Client: Which surface of the target does this nanobody cover?

Consultant: Mainly a helical patch, with a strand alongside, on a YCII-related domain-containing protein from Sphingomonadales. All structures here are predicted, and every verdict on binding is computed from them, not measured.

Client: The target sequence is: MASFIISLTYTAPIEQVDALMKDHVAWLKANHEDGHFFGWGRKVPREGGIILATGESRDAIAALAARDPFVAGGVAEAEVIEWAPSFLDDSIVGLQ

The starting nanobody, numbered sequentially along its chain, is: EVQLVESGGGLVQPGGSLRLSCAASDYLSNLAFVGWYRQAPGKGREFVAAITSGGGTDYADSVKGRFTISRDNSKNTVYLQMNSLRAEDTAVYYCAALPRKSSTKLYWGQGTQVTVSS

Here is the predicted structure of the unmutated complex.
């Protein structure tokens, strides 16, 4: 299992992004339940989003990202960044 | 830069079959995945199916059991076999790919029209 960040960048007006928001959130929750996504949030300023993910390979996470209703619907592009955590503070888990 | 060319669309009766092809300008091993998406008139584009470089497949719930994605690495081509077609499958079908060496965006084909009508 490796660690990834999915960086989403909006490519359409916010109104079009918001129209797909319910479907996007459902996709997030499904992949959280499957053990792939363990954190997500909006970029500041609101130009996209960040998803924290685990998976077997970059290719597998890219395939999950391609199913995002934002990506499929043409309102966002995804970048998948693999990283090797050197340290994760236990206090981060408590910030839910 | 990968170019994708779809073919195999057409008019078919409900219950019929079609096979779509997506020819890639790069080796399939250089692509993280190749997928099919579709857009019906007046609707947003939606995911249909994908195959990864490792051969793993994934399908939208609406097409599971009816559609099969496959590939032929020697022809740099990905196929979508569509069986038991229904009127709601009518759409422009797009091939899309993500290069393994690039992390920036999907590359899209021009689309091929599939019309299911009696």
């Amino acid at each position: 299992m490796a660690s990834f960040i999915i960086s989403l960048t909006y490519t359409a007006p916010i109104e079009q992004v918001d129209a797909l928001m319910k479907d996007h959130v459902a996709w997030l929750k499904a992949n959280h339940e499957d053990g792939h996504f363990f954190g997500w949030g909006r970029k500041v300023p609101r130009e996209g989003g960040i998803i924290l993910a685990t998976g077997e390979s970059r290719d597998a996470i890219a395939a999950l990202a391609a199913r995002d209703p934002f990506v499929a619907g043409g309102v966002a592009e995804a970048e998948v960044i693999e990283w090797a955590p050197s340290f994760l503070d236990d206090s981060i888990v408590g910030l839910q | 830069e990968v170019q994708l060319v779809e073919s195999g669309g057409g008019l078919v009766q409900p219950g019929g079959s079609l096979r779509l092809s997506c020819a890639a300008s790069d080796y399939l091993s250089n692509l993280a995945f190749v997928g099919w998406y579709r857009q019906a008139p007046g609707k947003g584009r939606e995911f249909v199916a994908a195959i990864t470089s490792g051969g793993g497949t994934d399908y939208a719930d609406s097409v599971k059991g009816r559609f099969t994605i496959s590939r032929d690495n020697s022809k740099n081509t990905v196929y979508l076999q569509m069986n038991s077609l229904r009127a709601e499958d009518t759409a422009v079908y797009y091939c899309a790919a993500l290069p393994r060496k690039s992390s920036t965006k999907l590359y899209w084909g021009q689309g091929t029209q599939v019309t299911v009508s009696s």

Each step alters the best design so far, the template. Is binding worse with glycine in place of Ser103 in CDR3?

Consultant: No, it is predicted to be about the same, so the template stays. Serine grazes the target's Arg58, Ala78, Glu79 and Val80; glycine grazes only Arg58 and Glu79. The lost contacts seem to matter little.

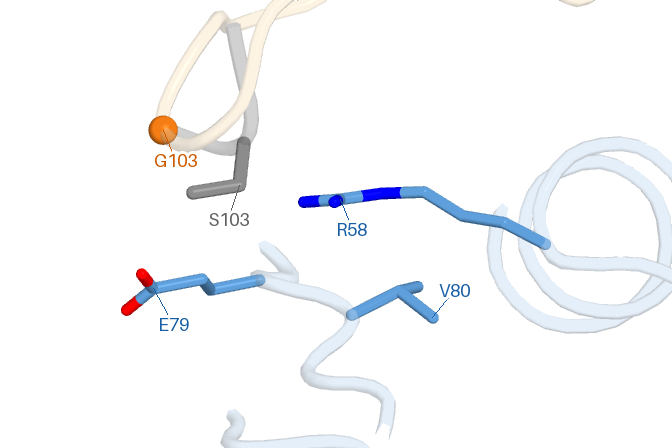
Glycine in place of Ser103 near target Arg58, Glu79 and Val80, with the old side chain gray, the new orange and target residues blue. The close-ups each come from a single predicted structure, whose polar contacts are dashed; the description keeps to bonds found in a majority of the models.

Client: Does arginine in place of Pro99 in CDR3 strengthen binding?

Consultant: No, predicted binding matches the template's, and proline stays. It only brushes the target's Arg58, and arginine finds no lasting partner.

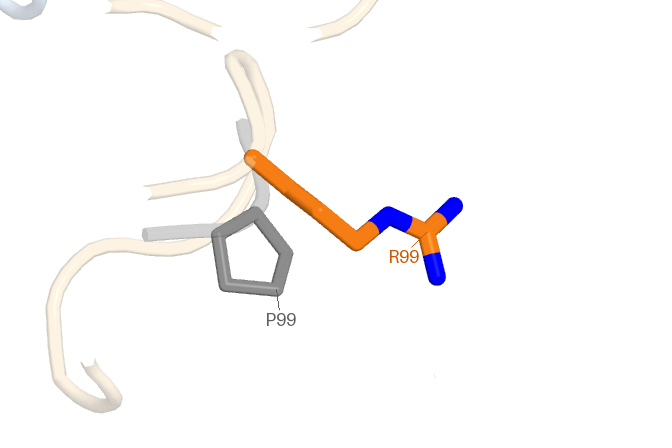
Arginine in place of Pro99, with no target residue close enough to draw.

Client: Does glutamate in place of Asp58 in CDR2 make a better binder?

Consultant: No, it is predicted worse. Aspartate rests against the target's Arg67 in a salt bridge, while the variant has no reliable pose. The charge is unchanged, so the extra length probably misplaces it.

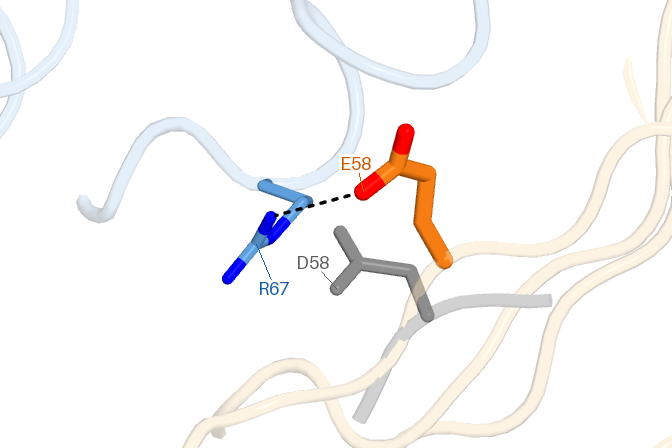
Glutamate in place of Asp58, beside target Arg67.

Client: What is the net effect of tyrosine in place of Arg100 in CDR3?

Consultant: A predicted loss. Arginine forms a salt bridge with the target's Asp59, which neutral tyrosine cannot do. That is the likely cause, though the variant's placement is uncertain.

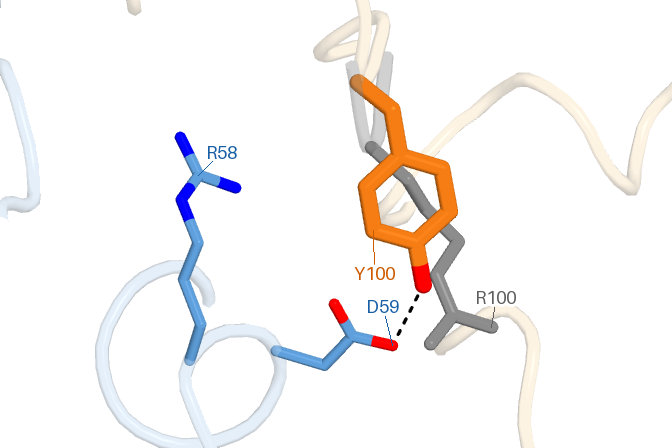
Tyrosine in place of Arg100, near target Arg58 and Asp59.

Client: What is your estimate for serine in place of Phe33 in CDR1?

Consultant: It weakens binding greatly, by this estimate. The ring lies across the target's Ala62, Ala63 and Ala66, a nonpolar helical face. Small, polar serine presumably cannot cover it, and no dependable pose emerges.

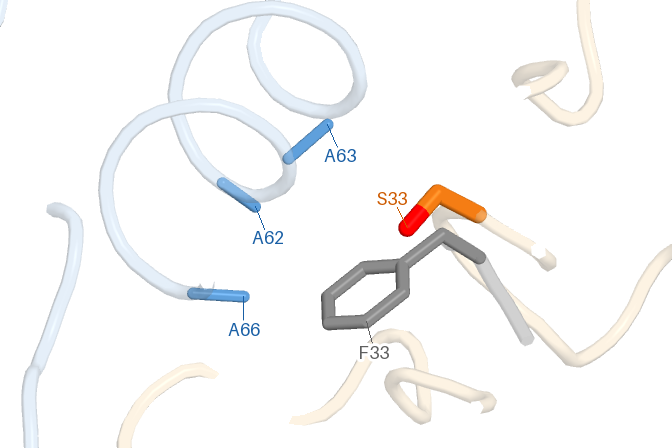
Serine in place of Phe33, facing target Ala62, Ala63 and Ala66.

Client: Is binding worse with leucine in place of Ala32 in CDR1?

Consultant: Yes, far worse in the prediction. Alanine sits against the target's Asp59. The variant cannot be placed with confidence, but a larger, greasy group may crowd that carboxylate.

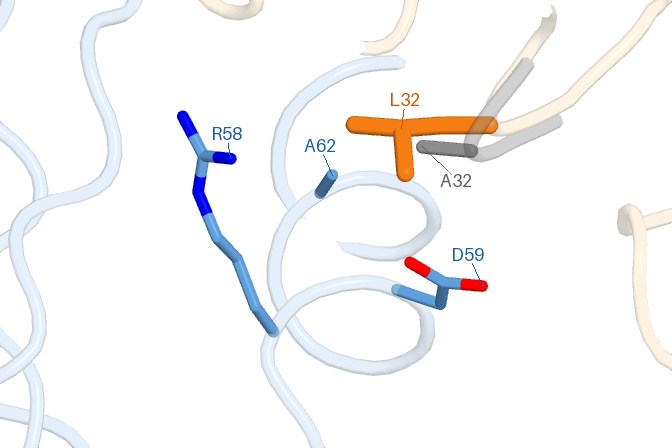
Leucine in place of Ala32, near target Arg58, Asp59 and Ala62.

Client: Does tryptophan in place of Ser102 in CDR3 bring stronger binding?

Consultant: No, predicted binding weakens sharply. Serine just reaches the target's Arg58, and tryptophan leaves the pose unresolved. So light a contact hardly explains the loss; perhaps the loop's shape depends on serine.

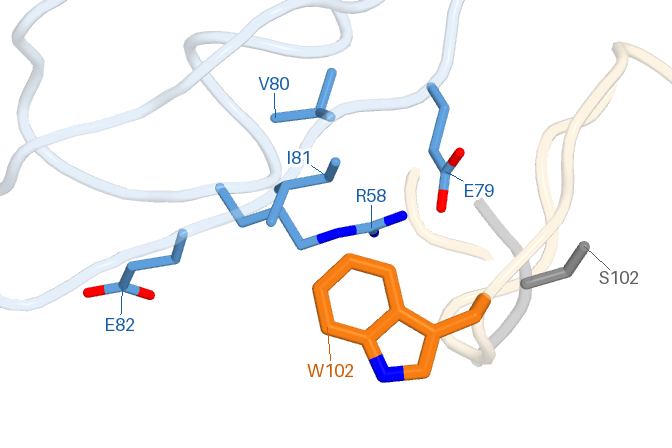
Tryptophan in place of Ser102, near target Arg58 and Glu79 through Glu82.

Client: Is the variant with arginine in place of Ser103 predicted to be better?

Consultant: No, far worse. Serine skims the target's Arg58 and nearby strand, while the variant has no trustworthy pose. In this template, the new positive charge may sit poorly among its neighbours.

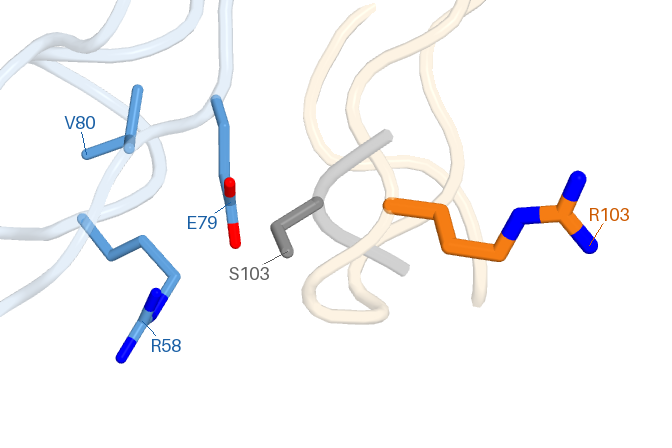
Arginine in place of Ser103, near target Arg58, Glu79 and Val80.

Client: What does serine in place of Thr104 in CDR3 do overall?

Consultant: It has no net predicted effect, so threonine stays. Light contacts with the target's Glu77 and Ala78 give way to packing on Glu79, apparently an even trade.

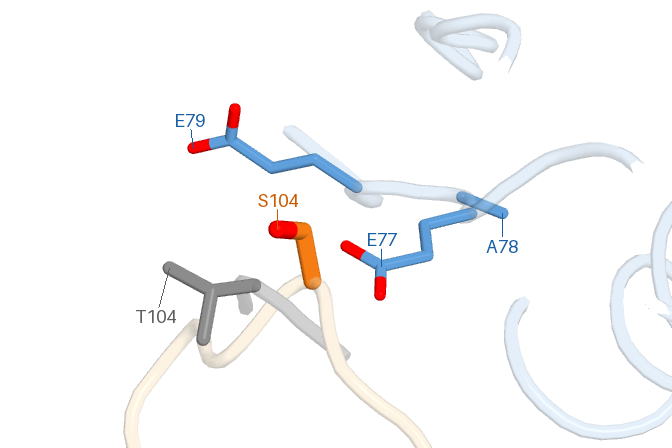
Serine in place of Thr104, beside target Glu77, Ala78 and Glu79.

Client: Does alanine in place of Ser103 strengthen, weaken or preserve binding?

Consultant: It strengthens it, by this estimate, and joins the template. Of serine's faint contacts, only that with the target's Arg58 remains, so contacts don't explain the gain. Alanine may suit the loop's conformation.

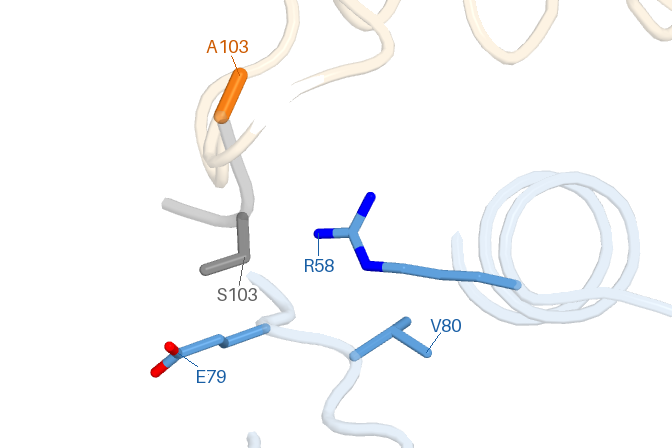
Alanine in place of Ser103, near target Arg58, Glu79 and Val80.

Client: Is binding worse with isoleucine in place of Ser53 in CDR2?

Consultant: Yes, it is expected to be far worse. Serine hydrogen-bonds to the target's Asp59. Isoleucine has no side-chain donor to offer, and the pose becomes doubtful.

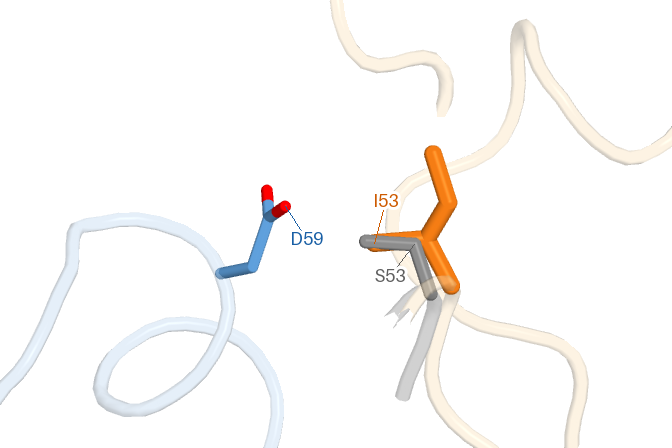
Isoleucine in place of Ser53, beside target Asp59.

Client: Does histidine in place of Ser53 bring stronger binding?

Consultant: No, modelled binding drops steeply. Histidine can donate a hydrogen bond, yet here it merely grazes the target's Asp59. Both replacements suggest that this position needs a small, well-placed donor.

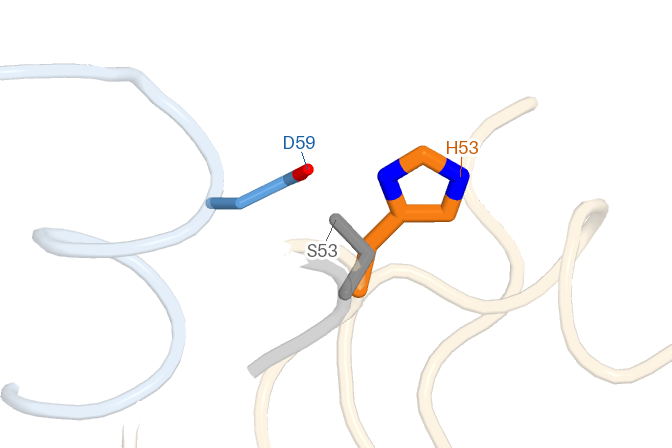
Histidine in place of Ser53, beside target Asp59.

Client: Does serine in place of Lys101 in CDR3 make a better binder?

Consultant: Yes, it is predicted better and is carried forward. Neither residue holds a contact with the target, so the benefit is probably indirect, perhaps from shedding positive charge near the target's Arg58.

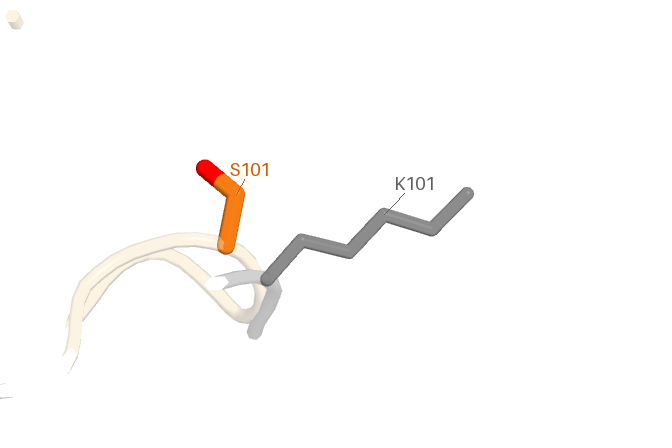
Serine in place of Lys101, with no target residue close enough to draw.

Client: What is the net effect of isoleucine in place of Phe33?

Consultant: A large predicted loss. Of the target's three alanines under the ring, isoleucine keeps only Ala63, and the binder's Ala32 loses target Asp59. New packing of the binder's Leu106 on target Val71 doesn't compensate. Given the serine result too, a broad, flat side chain seems necessary.

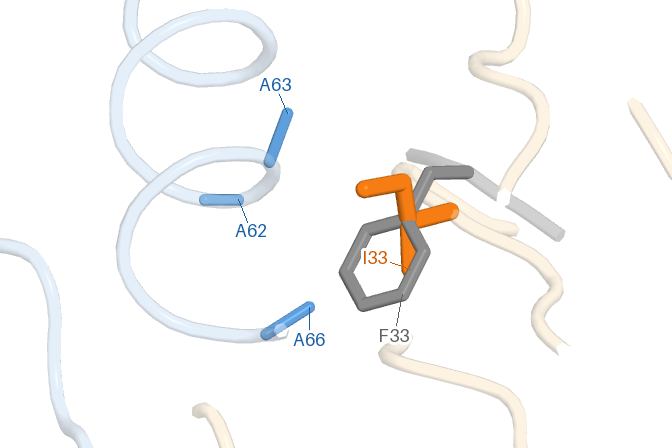
Isoleucine in place of Phe33, facing target Ala62, Ala63 and Ala66.

Client: How do you expect glycine in place of Ser102 to fare?

Consultant: I expect much weaker binding. The slight contact with the target's Arg58 disappears, although the binder's Leu106 gains packing on target Val71. Since both larger and smaller residues fare badly, serine may be supporting the loop.

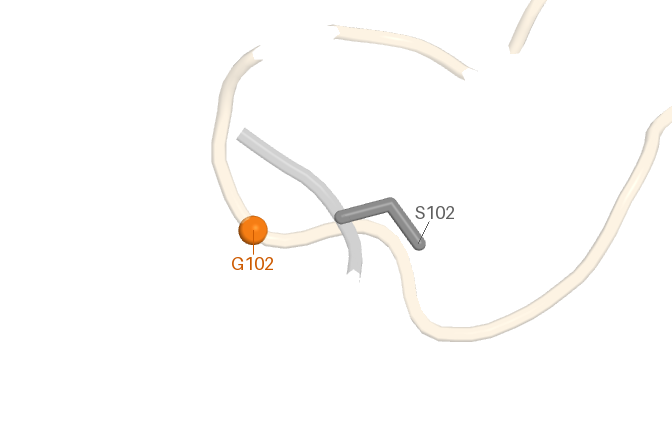
Glycine in place of Ser102, with the old binder laid onto the new pose and no target residue close enough to draw.

Client: Is binding worse with tyrosine in place of Ala32?

Consultant: Yes, it is predicted far worse, with no convincing pose. As with leucine, there is probably too little room where alanine meets the target's Asp59.

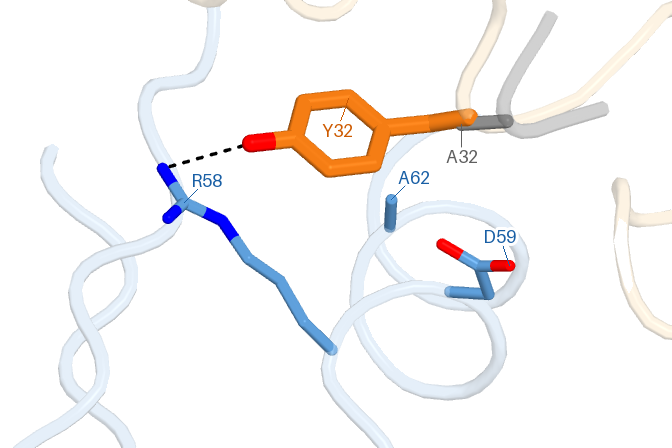
Tyrosine in place of Ala32, near target Arg58, Asp59 and Ala62.

Client: Does serine in place of Ala32 bring stronger binding?

Consultant: Yes, stronger binding is predicted, and serine enters the template. It keeps the packing on the target's Asp59 and adds a hydrogen bond to it. A hydroxyl apparently satisfies the carboxylate without crowding it.

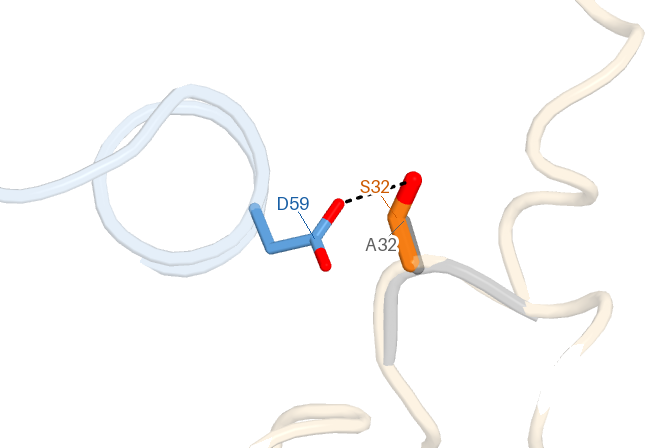
Serine in place of Ala32, beside target Asp59.

Client: Is the variant with proline in place of Lys105 in CDR3 predicted to be better?

Consultant: No, far worse. Lysine has no persistent target contact, and proline just brushes the target's Glu77, which doesn't explain the drop. Proline restricts the backbone and removes its amide hydrogen, possibly distorting the loop.

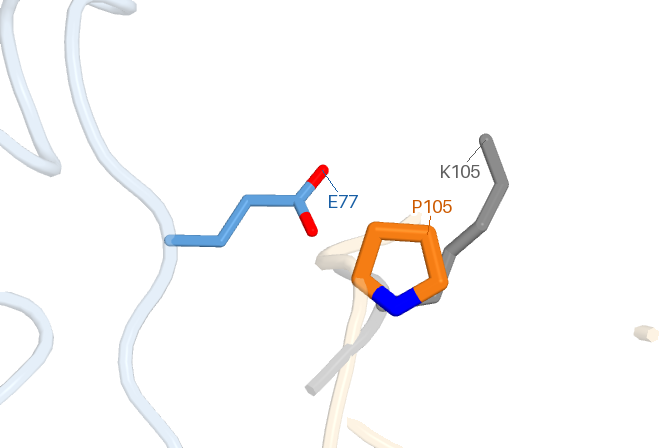
Proline in place of Lys105, near target Glu77.

Client: What is the net effect of arginine in place of Ala103?

Consultant: No net effect is predicted, so alanine stays. In this template it packs on the target's Glu79; arginine makes a salt bridge there, perhaps offset by the cost of ordering a long side chain. Arginine fared far worse in the starting design, so context seems to matter, though the roles of the binder's Ser32 and Ser101 in this cannot be separated.

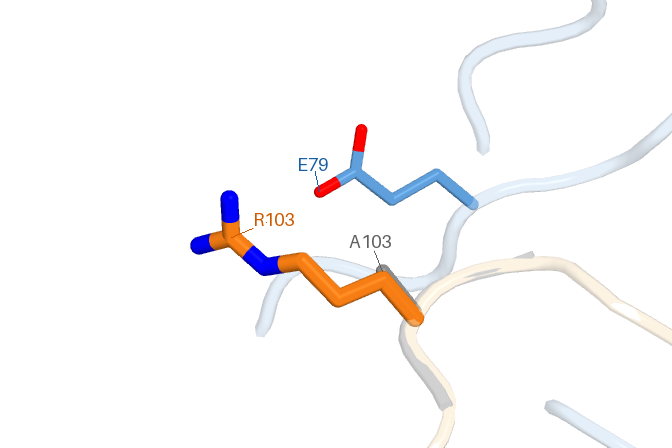
Arginine in place of Ala103, beside target Glu79.

Client: Which design is best overall?

Consultant: The one carrying Ser32, Ser101 and Ala103. It has a confidently modelled interface and is predicted to bind far better than the start. Its sequence is: EVQLVESGGGLVQPGGSLRLSCAASDYLSNLSFVGWYRQAPGKGREFVAAITSGGGTDYADSVKGRFTISRDNSKNTVYLQMNSLRAEDTAVYYCAALPRSSATKLYWGQGTQVTVSS

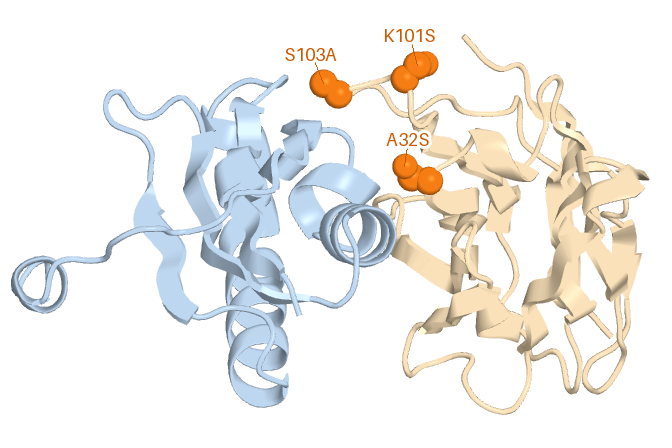
The final complex, with the target pale blue, the binder pale orange and the side chains that differ from the start as orange spheres.

Client: What does this target want from a binder?

Consultant: The predictions favor surrounding the target's Asp59 with small hydroxyl donors, the binder's Ser32 and Ser53, and a positive partner, Arg100, with Thr52 packed alongside. They favor the binder's Phe33 ring across the target's alanine patch, and its short, acidic Asp58 against target Arg67.

The binder's framework contributes contacts that no replacement tests: Phe47 rests on target Arg67, while Tyr37 and Arg45 hydrogen-bond to the backbone of target Ala66 and Ala72, respectively. In CDR3, the predictions favor serines at 101 and 102, with Ala103 and Thr104 against the target's strand around Glu79.

On the binder, they argue against bulk at 32 or 53, losing the ring at 33, lengthening Asp58, removing the charge at 100, tryptophan or glycine at 102, and proline at 105.